Substitutions in a nanobody designed against HicA

The binder covered a largely helical surface of the HicA protein from an uncultured Gammaproteobacteria bacterium, where the two ends of the target chain came together and charged side chains lay among hydrophobic ones. All structures and effects on binding came from computation, and none was tested by experiment.

Target sequence: MNNKQRKILKKIMTTPALASVEFDEVVKCMVAMGCDFKQGEGSRVAFIIGSEVLVIHKPHPNKELKRYAVKQLQLFIKQTEDFL

Starting nanobody: QVQLVQSGGGLVQAGGSLRLSCAASVRLSNIEVIGWYRQAPGKQRELVADISDDGTTNYADSGKGRFTISRDNAKNTVYLQMNRLKPEDTAVYYCHAKSIIFPDEDAWGQGTQVTVSS

Computed backbone of the complex, before any changes:
């Protein structure tokens, strides 16, 4: 994980969840931390690490994730800390 | 939650050296800042040195030029090398970290006594 990706992680983990978190940056950050990324049907995408899976919808037409999706991502990262 | 386990410390004569270690339960790349504070009897806990995720170091005036903070990412461990120790360096030294993943929770080590005799 490089310095740019670490800055993205800091942004993701900000409390309360920000509205400015961009999906494409999240994907790059999560892959750099060791998650697998899979595209599913339609807008569905999955982040996978170990036995844990997070499924979210790719935002469209916006670049940014909704705050509730950022909260789901925060929980996933905290729950999977041991794998990261 | 980040857990910090300290080692090192002890009794040393003035002019001597000690190296403090602090091992983190998470990768150091997931820690925003990690370092040491110290507290002497009757005094407030004060910063000694820290190191940020980008490698930037910060030293309090009391140890500047004598203390060096470093990290070993492979061991998830930071070190404080303390040289030319003085009796006024006598204190309990606490490792402290601020996690990127758990930003609302500061982590503290158990404390390590350093005693510098004249």
């Amino acid at each position: 994980m490089n310095n740019k990706q670490r800055k993205i992680l800091k942004k993701i983990m900000t409390t309360p969840a920000l509205a400015s978190v961009e999906f494409d940056e999240v994907v790059k950050c999560m892959v750099a931390m060791g998650c697998d990324f899979k595209q599913g049907e339609g807008s569905r995408v999955a982040f996978i690490i170990g036995s844990e899976v997070l499924v979210i919808h790719k935002p469209h037409p916006n670049k940014e994730l909704k705050r509730y999706a950022v909260k789901q991502l925060q929980l996933f990262i905290k729950q999977t800390e041991d794998f990261l | 939650q980040v857990q910090l386990v300290q080692s090192g410390g002890g009794l040393v004569q003035a002019g001597g050296s000690l190296r403090l270690s602090c091992a983190a339960s998470v990768r150091l790349s997931n820690i925003e800042v990690i370092g040491w504070y110290r507290q002497a009897p009757g005094k407030q806990r004060e910063l000694v040195a820290d190191i940020s995720d980008d490698g930037t170091t910060n030293y309090a005036d009391s140890g500047k030029g004598r203390f060096t903070i470093s990290r070993d990412n492979a061991k998830n461990t930071v070190y404080l090398q303390m040289n030319r120790l003085k009796p006024e360096d006598t204190a309990v030294y606490y490792c402290h970290a601020k996690s990127i993943i758990f930003p609302d929770e500061d982590a503290w080590g158990q404390g390590t006594q350093v005693t510098v005799s004249s």

Residues were numbered sequentially along each chain, without an antibody numbering scheme. In the starting model, the nanobody's CDR3 loop placed Ile100 against target Arg6, Leu9 and Lys10, Ile101 against Ile77, Lys78 and Glu81, and Phe102 against Lys78 and Glu81. Asp53 in CDR2 formed a salt bridge with target Lys10. In CDR1, Glu32 rested on that lysine and Arg27 hydrogen-bonded to the backbone of target Leu84. A script chose each round's substitutions and applied them to the current lead, initially the starting nanobody.

For I100L in round 1, the predicted outcome was a loss of affinity. Isoleucine had lain against target Arg6, Leu9 and Lys10, whereas the leucine variant could not be placed reliably. The two side chains differ only in branching, and the contacts offered no explanation.

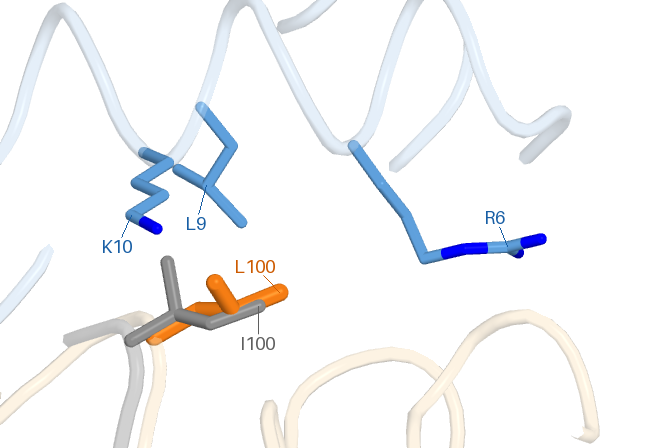
I100L beside target Arg6, Leu9 and Lys10, with the old side chain gray, the new one orange and target residues blue. Throughout, dashed lines are the polar contacts of just the one model drawn; some don't hold up in repeat predictions, and the text doesn't count them.

In round 2, the prediction for I100V was, in short, much worse. No dependable binding arrangement emerged. Valine is one carbon shorter than isoleucine and may have reached less well toward target Leu9 and the hydrocarbon stems of Arg6 and Lys10.

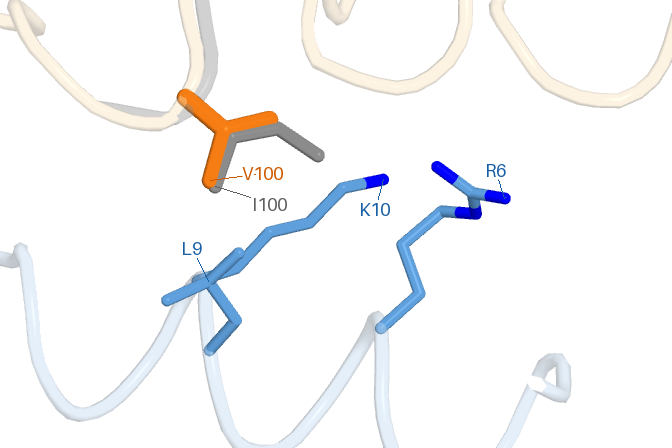
I100V beside target Arg6, Leu9 and Lys10.

With D53W/I100W in round 3, predicted binding went down sharply, and the complex was poorly defined. The pair removed the charge facing target Lys10 and put two bulky rings where both original residues had touched Arg6. Lost attraction or crowding could have been responsible.

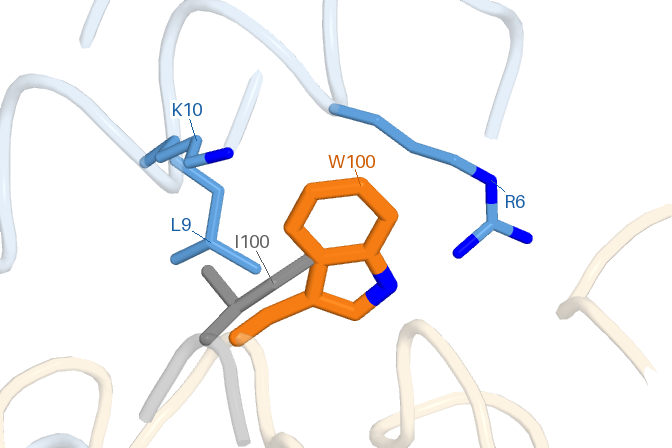
I100W beside target Arg6, Leu9 and Lys10.

The computed effect of S29R/I100T in round 4 was strongly detrimental. Binder Ser29, in CDR1, had only grazed target Met1 and Arg6, and the variant's placement was uncertain. Arginine may have been repelled by Arg6, while threonine offered less hydrophobic surface to Leu9.

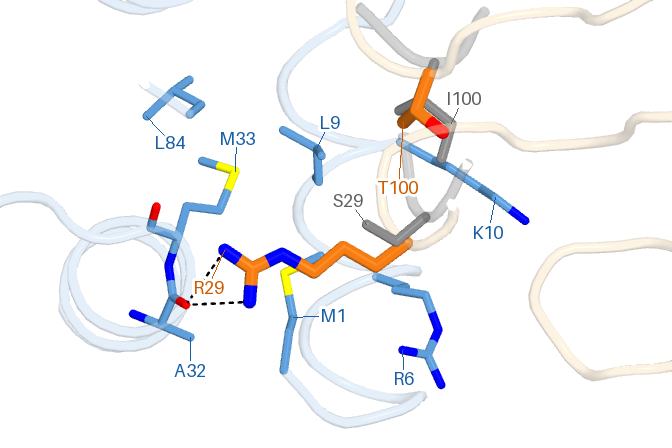
S29R/I100T with target residues including Met1, Arg6, Leu9 and Lys10.

In round 5, N30Q/I100V was expected to weaken the complex greatly. Binder Asn30, in CDR1, had brushed target Met1, Leu9 and Leu84, and no reliable model showed where glutamine would sit. I100V had fared similarly alone, so little could be learned about position 30.

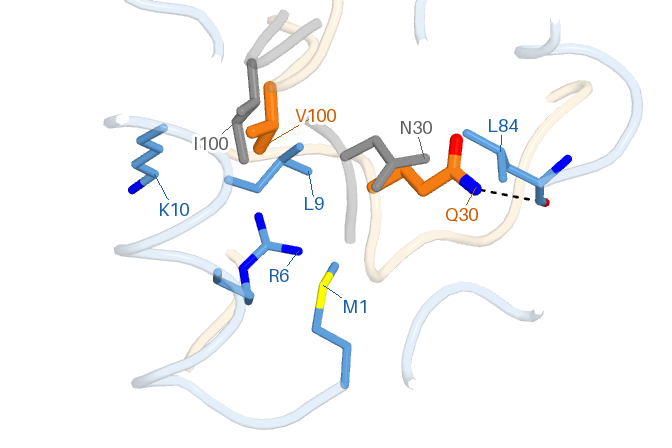
N30Q/I100V near target Met1, Arg6, Leu9, Lys10 and Leu84.

For S29L/I101E in round 6, the predicted outcome was a large loss of affinity, with no well-defined complex. Binder Ile101 had sat against target Ile77, Lys78 and Glu81, and an acid there would plausibly suit neither Ile77 nor Glu81. The share due to binder Leu29 was unknown.

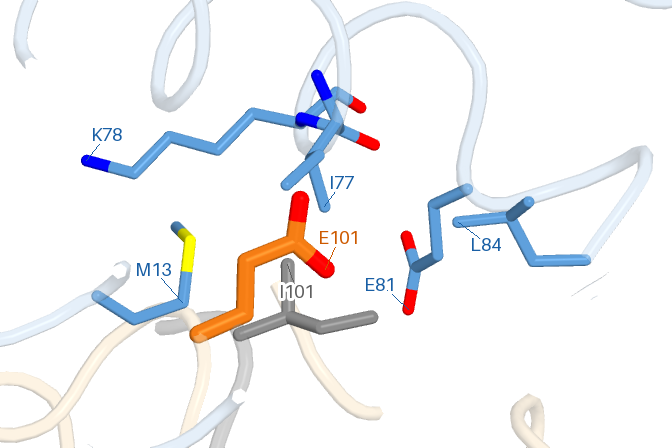
I101E laid onto the earlier design's pose, near target Ile77, Lys78 and Glu81.

The verdict computed for E32L/I101V in round 7 was far worse. The variant could not be positioned with confidence. It lacked the acid that had rested on target Lys10 and had a shorter side chain facing Ile77, and the two effects could not be separated.

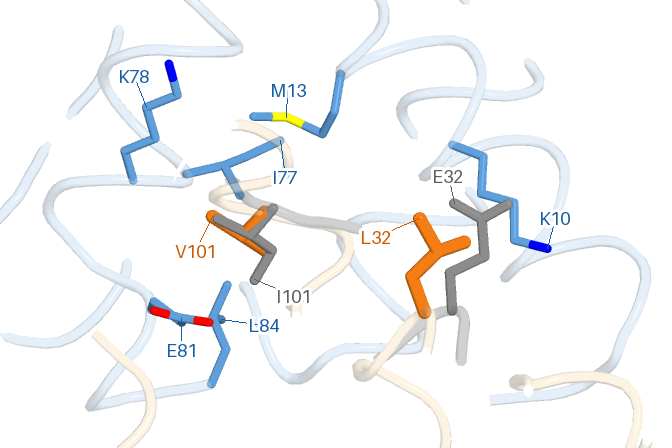
E32L/I101V with target residues including Lys10, Ile77, Lys78 and Glu81.

With I100L/F102R in round 8, predicted binding went up, and the variant became the current lead. Binder Leu100 retained the contacts with target Arg6, Leu9 and Lys10. Where Phe102 had simply rested on target Lys78 and Glu81, Arg102 lay along Lys78, hydrogen-bonded to its backbone and formed a salt bridge with Glu81. Since I100L alone had been unfavorable, the comparison pointed to arginine, whose long stem and charged tip suited this polar end of the site.

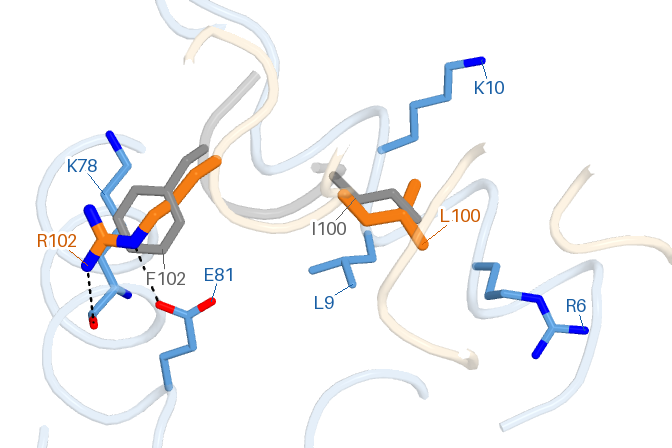
I100L/F102R with target Arg6, Leu9, Lys10, Lys78 and Glu81.

The modelled effect of L100A on affinity in round 9 was detrimental. Alanine still touched target Leu9 but no longer reached Arg6 or Lys10, suggesting that a longer side chain was needed to span all three.

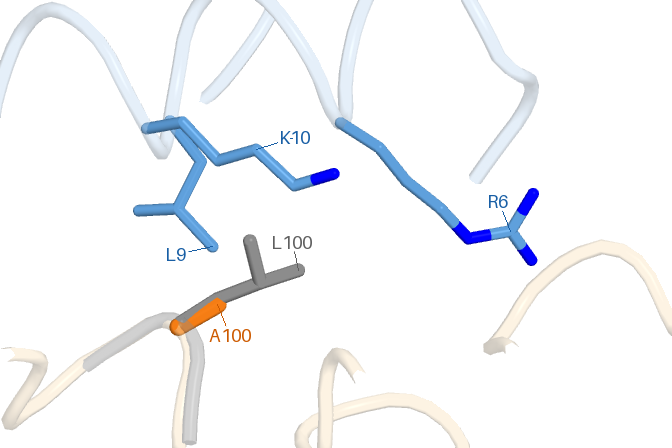
L100A beside target Arg6, Leu9 and Lys10.

In round 10, N30V/E32G was expected to strengthen the complex, and both substitutions were carried forward. Binder Asn30 had been marginally in touch with target Met1 and Leu84, whereas Val30 settled against Met33. Gly32 gave up the contact with target Lys10, and binder Arg27 gained a hydrogen bond to the Met33 backbone. New hydrophobic contact or greater loop flexibility may have helped, but neither substitution was tested alone.

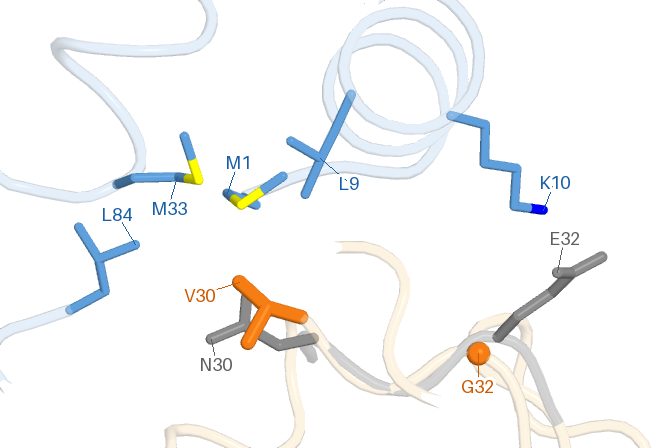
N30V/E32G near target Met1, Leu9, Lys10, Met33 and Leu84.

For S29I/I101D in round 11, the prediction was a large loss of affinity, and the binding arrangement was unresolved. As in round 6, an acid replaced the isoleucine facing target Ile77 and Glu81 while binder position 29 became hydrophobic, so the cause again remained ambiguous.

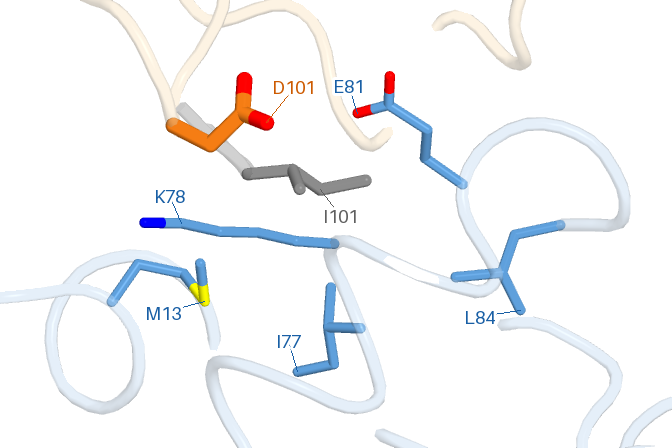
I101D near target Ile77, Lys78 and Glu81, with Met13 and Leu84.

In round 12, I101S/R102I came out much worse in the prediction, and no credible placement was found. Serine offered little surface to target Ile77, and isoleucine could not reproduce arginine's hydrogen bond to Lys78 or salt bridge with Glu81. Both anchors on this helix were probably compromised.

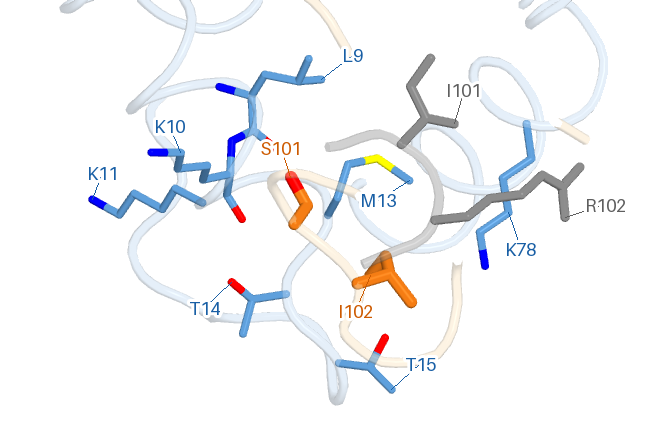
I101S/R102I laid onto the earlier design's pose, with target residues including Lys10, Met13 and Lys78.

With V30Y in round 13, predicted binding rose, giving a new current lead. Valine had contacted only target Met33, whereas tyrosine spread across Met1, Leu9, Met33 and Leu84 and hydrogen-bonded to the Met33 backbone. Binder Arg27 lost its own bond to that backbone. The ring apparently filled a hydrophobic patch that valine had only begun to cover.

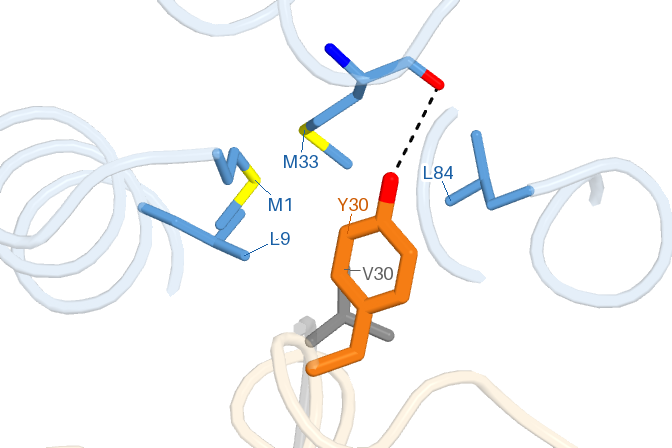
V30Y among target Met1, Leu9, Met33 and Leu84.

The computed effect of Y30Q/I101F in round 14 was strongly detrimental. Binder Gln30 exchanged all of tyrosine's contacts for a hydrogen bond to the backbone of target Leu84. Phe101 kept target Ile77 and Glu81, left Lys78 and reached Leu9, Met33 and Leu84. It thus entered part of the vacated patch, seemingly without making up for the tyrosine.

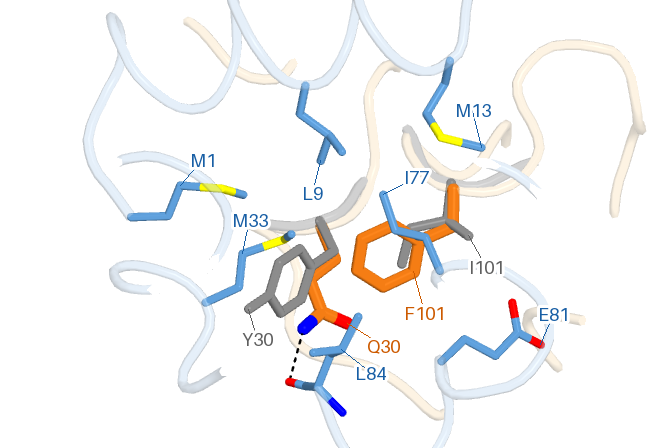
Y30Q/I101F with target residues including Leu9, Met33, Ile77, Glu81 and Leu84.

In round 15, D53T was expected to weaken the complex greatly. In the current lead, binder Asp53 formed salt bridges with both target Arg6 and Lys10. Threonine still touched Arg6 and hydrogen-bonded to it, but made neither bridge. This single substitution suggested that the negative charge mattered more than polarity alone.

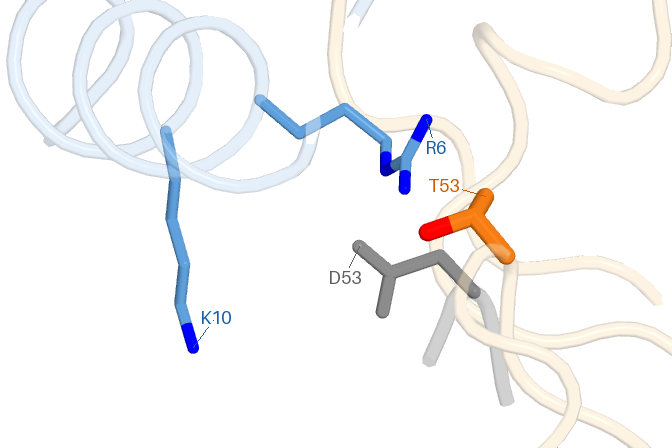
D53T beside target Arg6 and Lys10.

For Y30A/D53F in round 16, the predicted outcome was a large loss of affinity, with no trustworthy model of the complex. The pair removed the ring covering target Met1, Leu9, Met33 and Leu84 as well as the acid bridging Arg6 and Lys10. Either loss may have been enough.

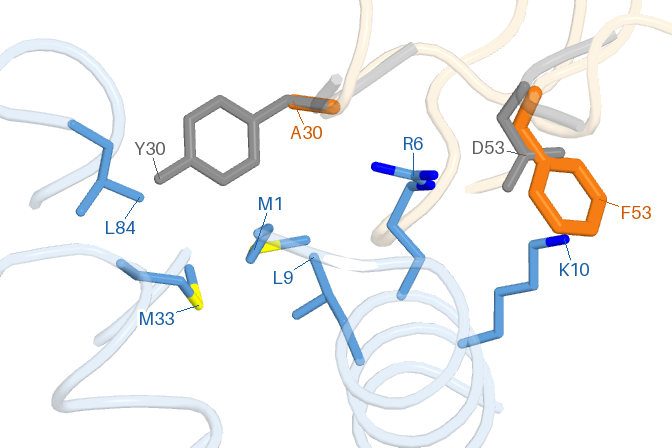
Y30A/D53F laid onto the earlier design's pose, near target Arg6, Lys10, Met33 and Leu84.

Put briefly, the prediction for S29Q/L100Q in round 17 was far worse. The nanobody shifted on the target, with its Gln100 meeting Met1 instead of Arg6, Leu9 and Lys10. Binder Gln29 moved onto target Met33, and binder Val26 onto Glu81. A polar amide may have been unable to hold leucine's place, although position 29 could also have contributed.

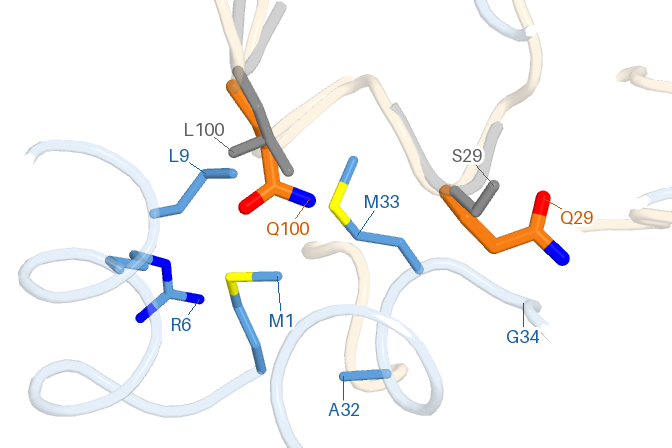
S29Q/L100Q with the old binder laid onto the new pose, near target Met1, Arg6, Leu9 and Met33.

With P103F in round 18, predicted binding fell steeply. Binder Pro103, in CDR3, had scarcely reached target Met13, and phenylalanine made fuller contact with it. The contacts therefore did not explain the result, though proline may have been holding the loop in shape.

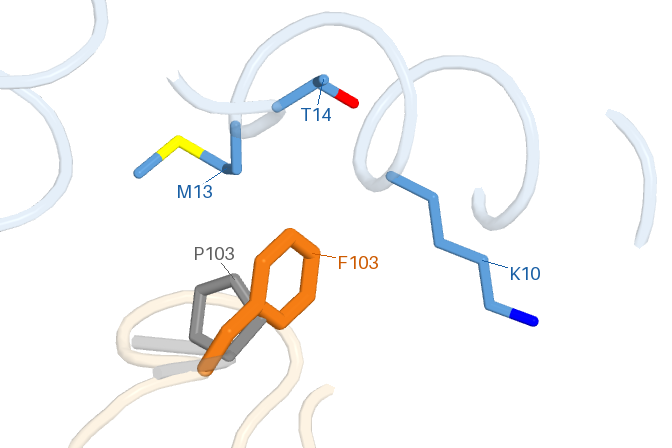
P103F near target Lys10, Met13 and Thr14.

The modelled effect of S29G/D53S on affinity in round 19 was detrimental. Binder position 29 stayed on the fringe of target Met1 and Arg6, while Ser53 lost both salt bridges and only skimmed target Asn3 and Arg6. The missing charge was the likelier cause, although the decline was smaller than with D53T for reasons the contacts did not reveal.

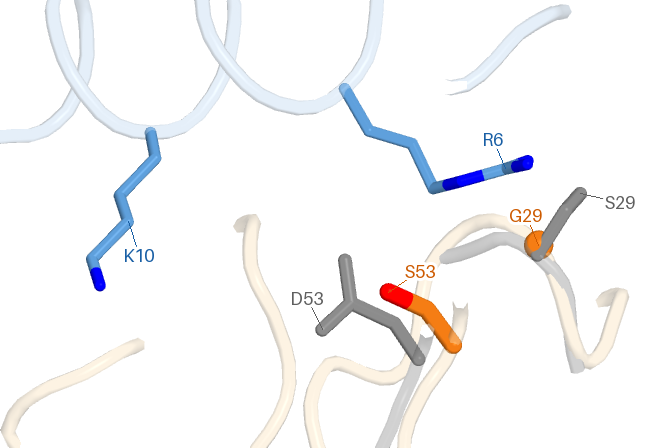
S29G/D53S with target Arg6 and Lys10.

The best design overall was the lead from round 13, carrying N30Y/E32G/I100L/F102R relative to the start. Its predicted binding was far better than that of the starting nanobody, and its modelled interface was of moderate confidence.

Final sequence: QVQLVQSGGGLVQAGGSLRLSCAASVRLSYIGVIGWYRQAPGKQRELVADISDDGTTNYADSGKGRFTISRDNAKNTVYLQMNRLKPEDTAVYYCHAKSLIRPDEDAWGQGTQVTVSS

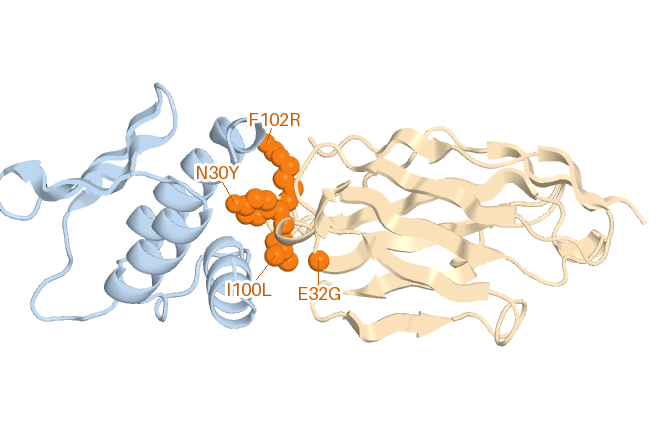
The final complex, with the target pale blue, the binder pale orange and side chains that differ from the start shown as orange spheres.

Against this target, the predictions favored hydrophobic contacts flanked by complementary charges at five binder positions. Position 30 did best with tyrosine, covering target Met1, Leu9, Met33 and Leu84 and hydrogen-bonding to the Met33 backbone. Position 53 favored aspartate opposite Arg6 and Lys10, and position 102 favored arginine opposite Lys78 and Glu81. Position 100 called for a medium-sized aliphatic side chain across Arg6, Leu9 and Lys10, either isoleucine or, when accompanied by Arg102, leucine. Position 101 was best left as isoleucine against Ile77, Lys78 and Glu81, although every alternative there came with a second substitution. The predictions argued against neutralizing binder Asp53, placing small, polar or bulky residues at 100 or 101, and exchanging Pro103 for phenylalanine.